# Reading a minibinder interface on an archaeal rubrerythrin domain protein

The surface we are looking at is mostly helical, with exposed hydrophobic and aromatic side chains set among acidic ones. It belongs to a rubrerythrin diiron-binding domain-containing protein from Archaea, and a 78-residue minibinder covers it.

Here is the target: MNMDSSSGKSSLSGREFGKVREDILRKTIRMKEKIGNRYNLMSQESNMDNVKSILRNLAQQELEDKALIEKLIKAGKTAYNTPISDVRDYEMLDHLISDDLEHVSANDLNGVLLSAIKTTKDLHNLLELMSKEYTEPEISGVLNMLAQHELRNKGKIEELYEEFVNKNYW

And here is the starting binder: MTIEDIFELIYETDYPVRRAERLRRRFAEVDLPDLERLLEEMAELYRAEKPHMDFDKRARVFQAIYELRLAVEAKAAQ

In silico complex, binder last:
Amino acid sequence: MNMDSSSGKSSLSGREFGKVREDILRKTIRMKEKIGNRYNLMSQESNMDNVKSILRNLAQQELEDKALIEKLIKAGKTAYNTPISDVRDYEMLDHLISDDLEHVSANDLNGVLLSAIKTTKDLHNLLELMSKEYTEPEISGVLNMLAQHELRNKGKIEELYEEFVNKNYW
Amino acid sequence: MTIEDIFELIYETDYPVRRAERLRRRFAEVDLPDLERLLEEMAELYRAEKPHMDFDKRARVFQAIYELRLAVEAKAAQ
Repeated sequence: MNMDSSSGKSSLSGREFGKVREDILRKTIRMKEKIGNRYNLMSQESNMDNVKSILRNLAQQELEDKALIEKLIKAGKTAYNTPISDVRDYEMLDHLISDDLEHVSANDLNGVLLSAIKTTKDLHNLLELMSKEYTEPEISGVLNMLAQHELRNKGKIEELYEEFVNKNYW
Repeated sequence: MTIEDIFELIYETDYPVRRAERLRRRFAEVDLPDLERLLEEMAELYRAEKPHMDFDKRARVFQAIYELRLAVEAKAAQ
């Protein structure tokens, strides 16, 4: 009779859920930093005061989201930052950053707002999809909470867009 | 060009920047009187049907109106 010394340990070697949870949260922070930095850059590039103000507010929201996520990392009591290899975050970054938001003109408020809405919609959809890929409640739950928060962000930007439409259409 | 053509254009992509570029290219091929007619028709459609549109449809329709106004202004300036 020989017991494989890895029996009962395979799930442990596959990851501690606290480390996976933290990695997901840190990748989300990096993405929101990139998005917020893009909003800040456009606010500096724009020569229209109303566009600058809106872009600064969008950047501020991303900063607040980062701070929220940092609190979630601390509450999770992560012991270690062990790299993980099973998260496919590169597609998320390519999808969100390389298309609309990177190419919109800082002086095109219609394009800026629509690109911001598209970005929040895509992030919401991705977080929601990821939440369904994990059965661990501490991972799936935080992903779902972030997805709901992004949905709320989208709603705020949609309200700004409606105000823009009403001012510029009528 | 017809309203139906515009609706095909605004649903070709989910990416607003690409959508704006496609609209601009197509509207550049349309003469001023037709642009003015399309703008009036799209604006009337938006006003009449806005309460029954979801946000995505409203945003796509308004983007077309926005780009039509720019095209009219550009052609009128020639």

Every structure and outcome here is computed, so "better" and "poorer" describe predictions about the interface, never a measured affinity.

The binder's helix 2 and the loop before it lie against the target's D99, D100, V104, L114 and K118. Helices 3 and 4 reach the stretch from E158 to Y169. Residues numbered up to 78 are the binder's, and all higher numbers here are the target's. Each trial modifies the best design so far, which we call the reference.

## 1. Positions 14, 43 and 63

We begin with D to Q at position 14, A to L at position 43 and Q to E at position 63. The result is a much poorer predicted binder. In the reference, D14 grazes K118, the backbone of A43 hydrogen bonds to Y169, and Q63 rests on L114. The variant has no reliable placement on the target. Added bulk at 43 or a charge beside leucine could be responsible, but we cannot separate the three mutations.

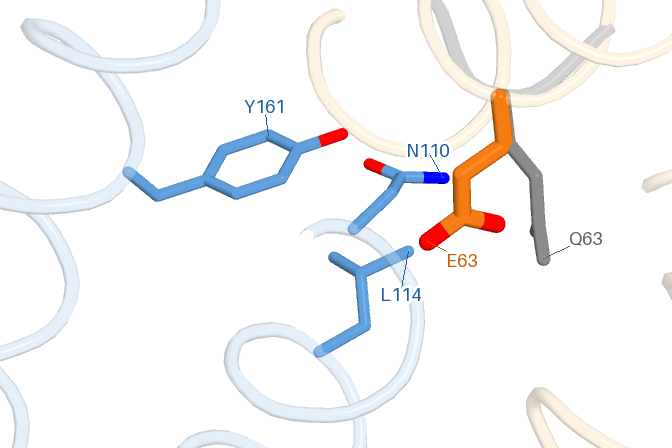
Q to E at position 63, laid onto the reference pose near N110, L114 and Y161, with the old side chain gray, the new one orange and target residues blue. These views use one predicted model apiece and draw its polar contacts as dashes; a bond that most other predictions lack is treated as absent in the text.

## 2. Position 62

F to Y at position 62 is expected to make little difference, so the reference stays. On helix 4, F62 packs against V165 and Y169. Tyrosine keeps only V165, and R69 loses its hydrogen bond to the backbone of N168. The retained aromatic ring may be enough.

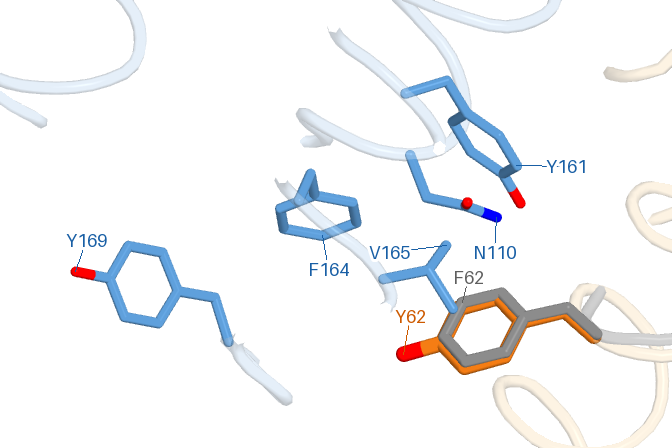
F to Y at position 62, with the target's Y161, F164, V165 and Y169.

## 3. Position 62

Now take F to R at position 62, which is expected to hurt badly. Arginine leaves V165 and Y169 for Y161, N166 and W170, adding a salt bridge to E162 and a hydrogen bond to N166. Meanwhile Y46 shifts from Y169 to W170, Y66 leaves N110, and R69 releases N168. The new polar contacts apparently cannot replace a ring on hydrophobic surface.

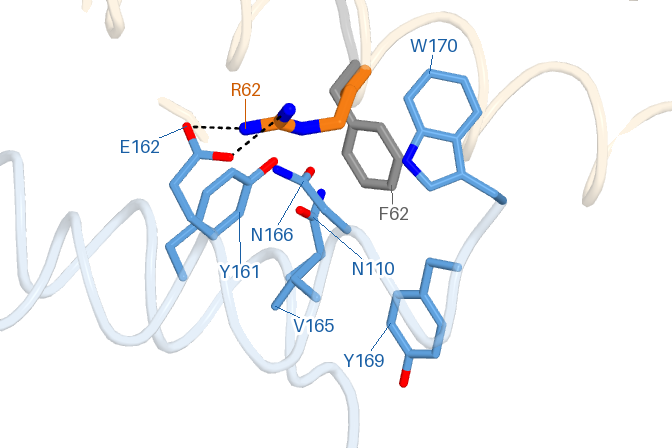
F to R at position 62, among the target's Y161, E162, V165, N166, Y169 and W170.

## 4. Positions 18, 55 and 58

Together, R to M at position 18, F to L at position 55 and R to P at position 58 give a far poorer predicted binder. The two arginines form salt bridges in the reference, R18 with D99 and R58 with E162, while F55 packs against I117, E158, Y161 and E162. No dependable pose emerges for the variant. Losing two charges, shrinking F55 and putting proline in a helix are all plausible causes.

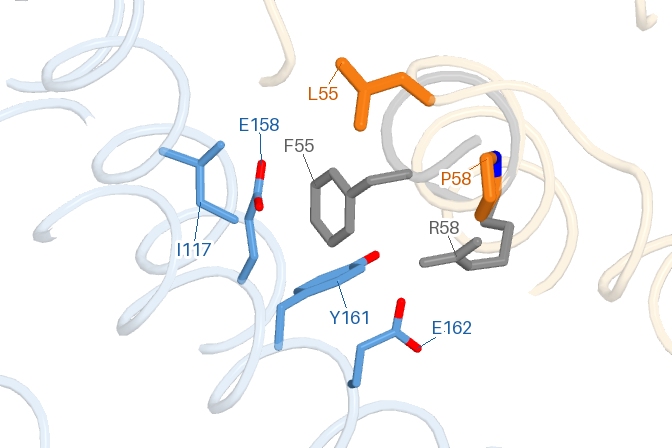
F to L at position 55 and R to P at position 58, laid onto the reference pose by I117, E158, Y161 and E162.

## 5. Position 55

On its own, F to H at position 55 is expected to yield a much weaker binder. The model can no longer settle on a binding arrangement. Histidine is still a flat ring, but it is smaller and more polar, which suggests that the site beside I117 and Y161 needs phenylalanine's hydrophobic bulk.

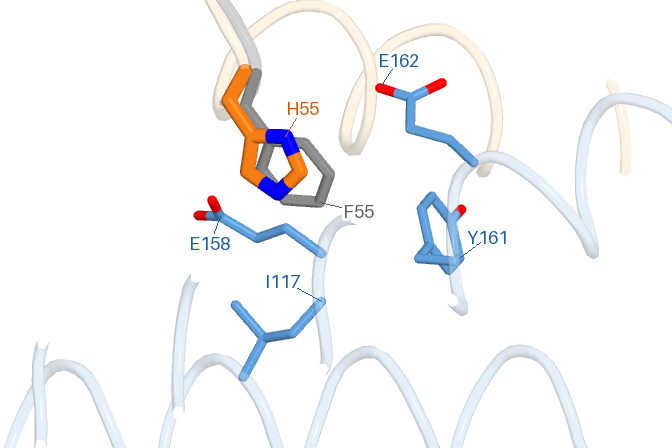
F to H at position 55, laid onto the reference pose by I117, E158, Y161 and E162.

## 6. Position 47

With R to Y at position 47, predicted binding is essentially unchanged. On helix 3, R47 only brushes Y169, whereas tyrosine packs against it. The R69 hydrogen bond to N168 disappears, perhaps offsetting the gain. We keep the reference.

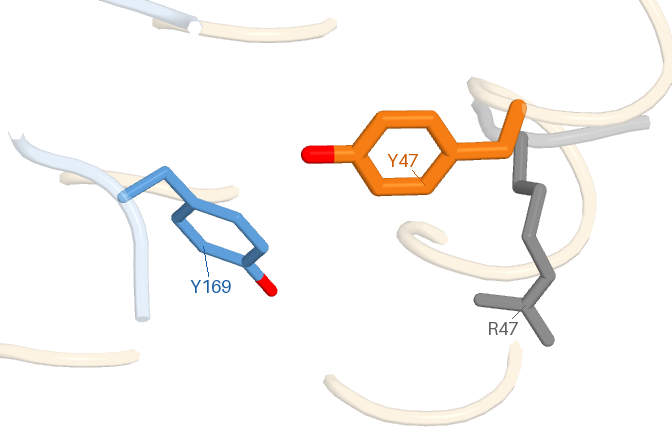
R to Y at position 47, beside the target's Y169.

## 7. Position 15

Y to E at position 15 is expected to hurt. From the loop before helix 2, Y15 packs on D100 and K118. Glutamate forms a salt bridge with K118 and a hydrogen bond with S98, but it also brings negative charge close to D100. Three other contacts go: R18 with D99, Y46 with Y169 and R69 with N168. Repulsion and lost ring packing probably outweigh the new bonds.

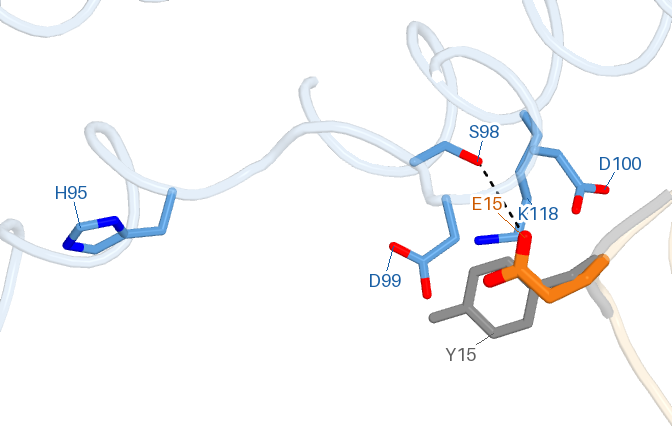
Y to E at position 15, with the target's S98, D99, D100 and K118.

## 8. Position 62

F to M at position 62 makes a much poorer predicted binder. Methionine holds on to Y169 but loses V165. As with arginine, Y46 moves to W170, and the Y66 contact with N110 and the R69 bond to N168 vanish. Hydrophobicity alone seems insufficient here; a flexible chain may not brace its neighbors as a ring does.

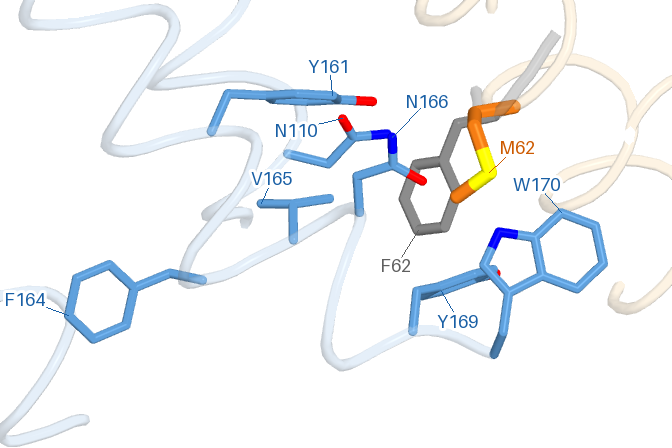
F to M at position 62, with the target's F164, V165, Y169 and W170.

## 9. Positions 18, 55 and 59

Next come R to N at position 18, F to R at position 55 and A to E at position 59. This variant is expected to be a far weaker binder, and its placement is uncertain. It gives up the arginine that pairs with D99 and the ring at 55, and it puts a charge where A59 lightly touches L114 and Y161. Any of these could contribute.

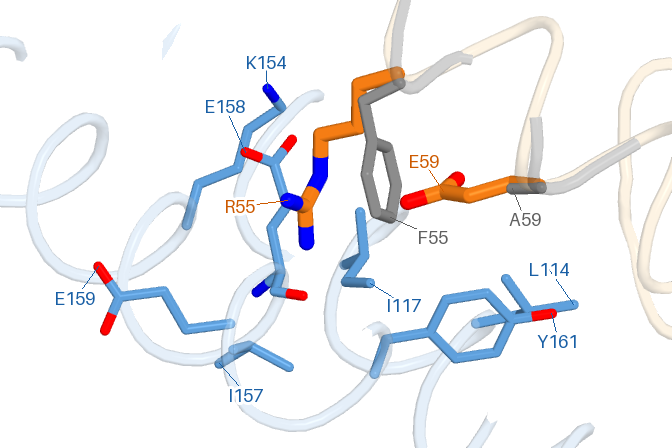
F to R at position 55 and A to E at position 59, laid onto the reference pose near L114, I117, E158 and Y161.

## 10. Positions 40, 67 and 72

Combining E to D at position 40, E to R at position 67 and V to I at position 72 gives a better predicted binder, which becomes the reference. None of the original three residues contacts the target consistently, and neither do D40 and I72. R67, however, forms a salt bridge with D108, while R24 loses its own bridge to that residue. Y66 also gains packing on F164. The charge reversal is a tempting explanation, but no variant tests it alone.

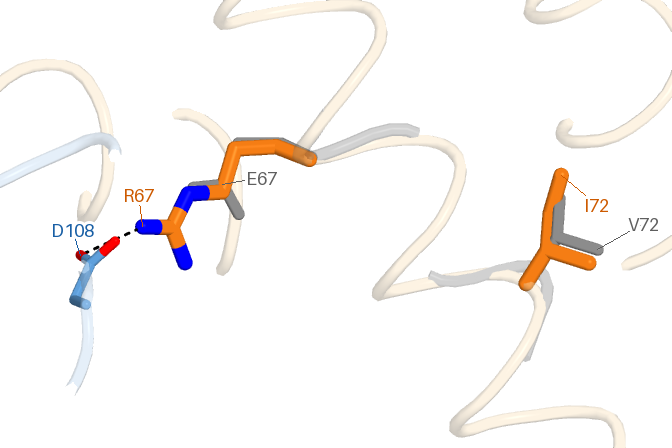
E to R at position 67 and V to I at position 72, with the target's D108.

## 11. Position 66

Y to H at position 66 is expected neither to help nor to hurt appreciably, and we retain tyrosine. Y66 packs on N110 and F164, whereas histidine just grazes N110. Elsewhere, A43 picks up W170. Either that compensates or the tyrosine's packing contributes little.

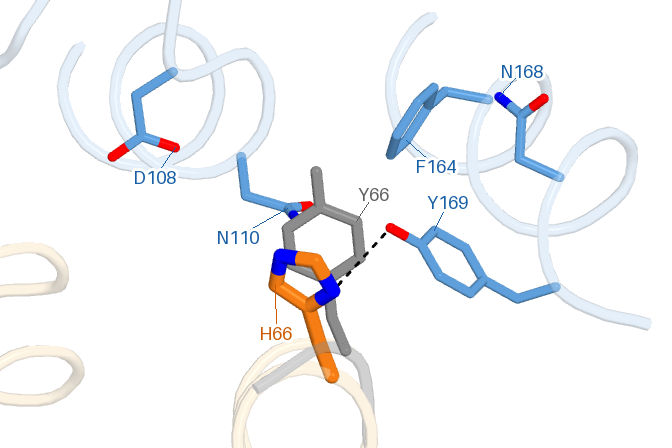
Y to H at position 66, near the target's N110, F164 and N168.

## 12. Position 55

F to R at position 55, this time alone, is expected to hurt severely. No convincing pose is found. Arginine might seem suited to the nearby E158 and E162, but it also replaces the ring against I117 and Y161. As with histidine, the likely problem is polarity in a site that favors hydrophobic packing.

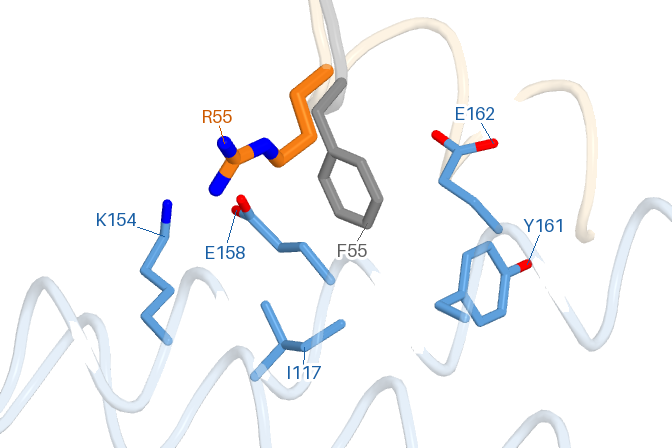
F to R at position 55, laid onto the reference pose near I117, E158, Y161 and E162.

## 13. Positions 59, 63 and 66

Here we have A to F at position 59, Q to V at position 63 and Y to M at position 66. A much weaker binder is expected. In the reference, A59 sits against Y161, Q63 against L114, and Y66 against N110 and F164. The variant cannot be placed with confidence. Phenylalanine may crowd the space that alanine fits, though all three mutations alter the same face of helix 4.

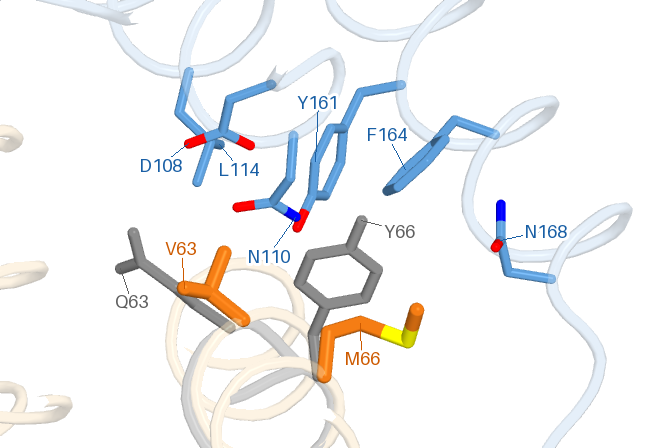
Y to M at position 66 and Q to V at position 63, laid onto the reference pose near N110, L114, Y161 and F164.

## 14. Position 17

V to G at position 17 is expected to help, and we carry it forward. On helix 2, V17 packs on D100 and V104 and makes a backbone hydrogen bond to D100. Glycine loses the packing but keeps the bond. Around it, Y15 gains contact with L96, P16 with S115, and E21 with H103. Removing the side chain may let this whole segment settle closer.

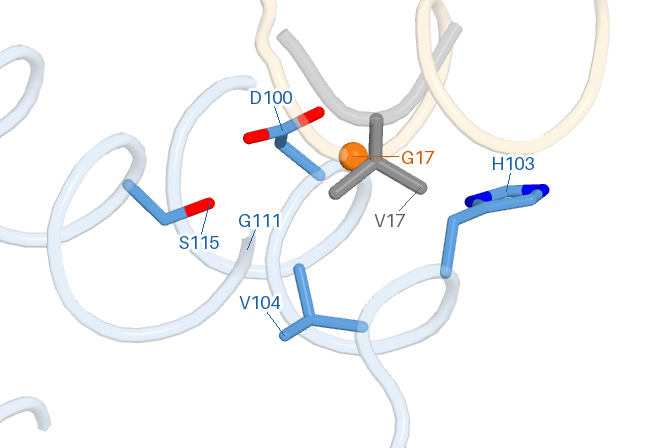
V to G at position 17, with the target's D100, H103, V104 and S115.

## 15. Position 21

After E to N at position 21, predicted binding stays about level. Both side chains pack on H103, and asparagine adds a hydrogen bond to its backbone. That bond brings no evident benefit, perhaps because water serves exposed polar groups equally well. The reference keeps glutamate.

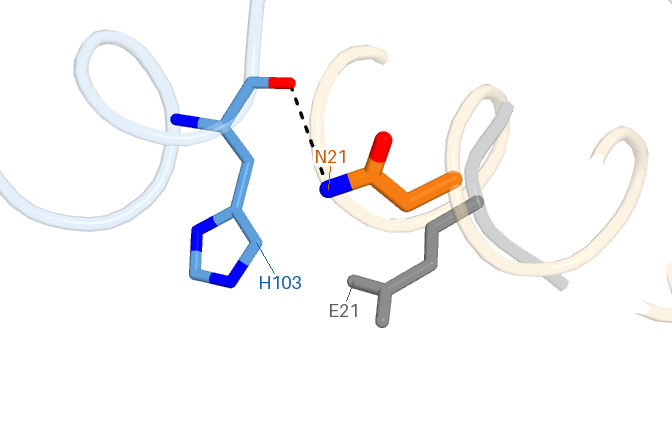
E to N at position 21, beside the target's H103.

## 16. Position 62

F to I at position 62 produces a poorer predicted binder. In this reference, F62 touches F164, V165 and Y169. Isoleucine reaches only V165, while Y46 gains W170. Since tyrosine also kept only V165 without penalty, the contacts alone do not explain the drop. Aromatic shape is the likelier distinction.

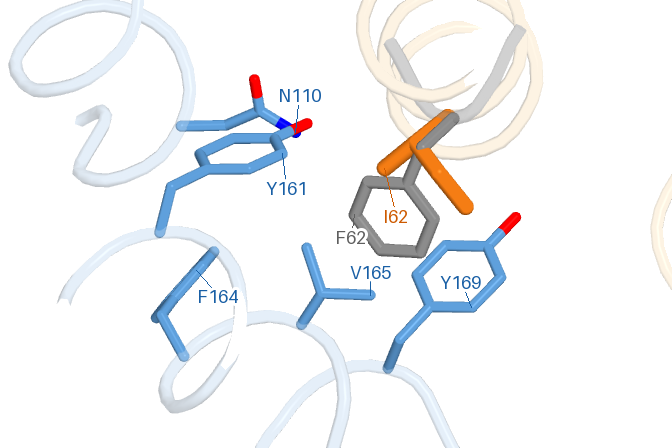
F to I at position 62, with the target's F164, V165 and Y169.

## 17. Position 70

L to E at position 70 is expected to give a stronger binder, and it becomes the reference. Neither side chain on helix 4 makes lasting contact with the target. Yet R24 regains its salt bridge with D108. The effect may be indirect, and the contacts do not show how it arises.

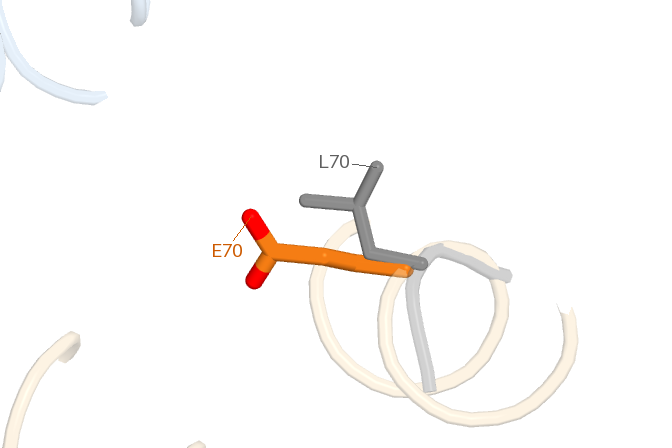
L to E at position 70, with no target residue close enough to be drawn.

## What the predictions favor on this target

That reference is the best design overall: MTIEDIFELIYETDYPGRRAERLRRRFAEVDLPDLERLLDEMAELYRAEKPHMDFDKRARVFQAIYRLREAIEAKAAQ

It carries G17, D40, R67, E70 and I72. It is a far better predicted binder than the starting design, and its interface is modelled with confidence.

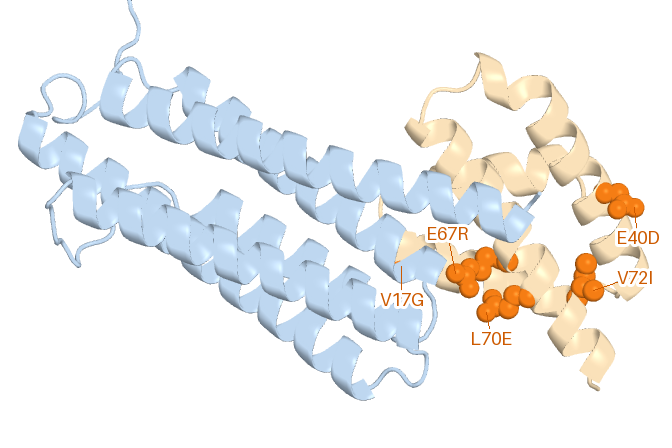
The final complex, with the target pale blue, the binder pale orange and side chains that differ from the start as orange spheres.

The predictions favor two aromatic anchors on helix 4: phenylalanine at 55, against I117 and Y161, and phenylalanine or tyrosine at 62, against V165. They disfavor histidine or arginine at 55, and arginine, methionine or isoleucine at 62. Between the anchors, A59 meets Y161, and it is replaced only in combinations that fare poorly.

Around the target's D100, they prefer tyrosine to glutamate at 15, and glycine to valine at 17, where the backbone supplies the hydrogen bond. Positions 21, 47 and 66 each tolerate the alternative tried.

The best design also meets the target's acids with arginines: R18 at D99, R58 at E162, and both R24 and R67 at D108, though their individual contributions are untested. Just off the interface, glutamate is favored over leucine at 70. Above all, the predictions argue against trading the well-packed rings at 15, 55 and 62 for charged side chains, even when a salt bridge is on offer.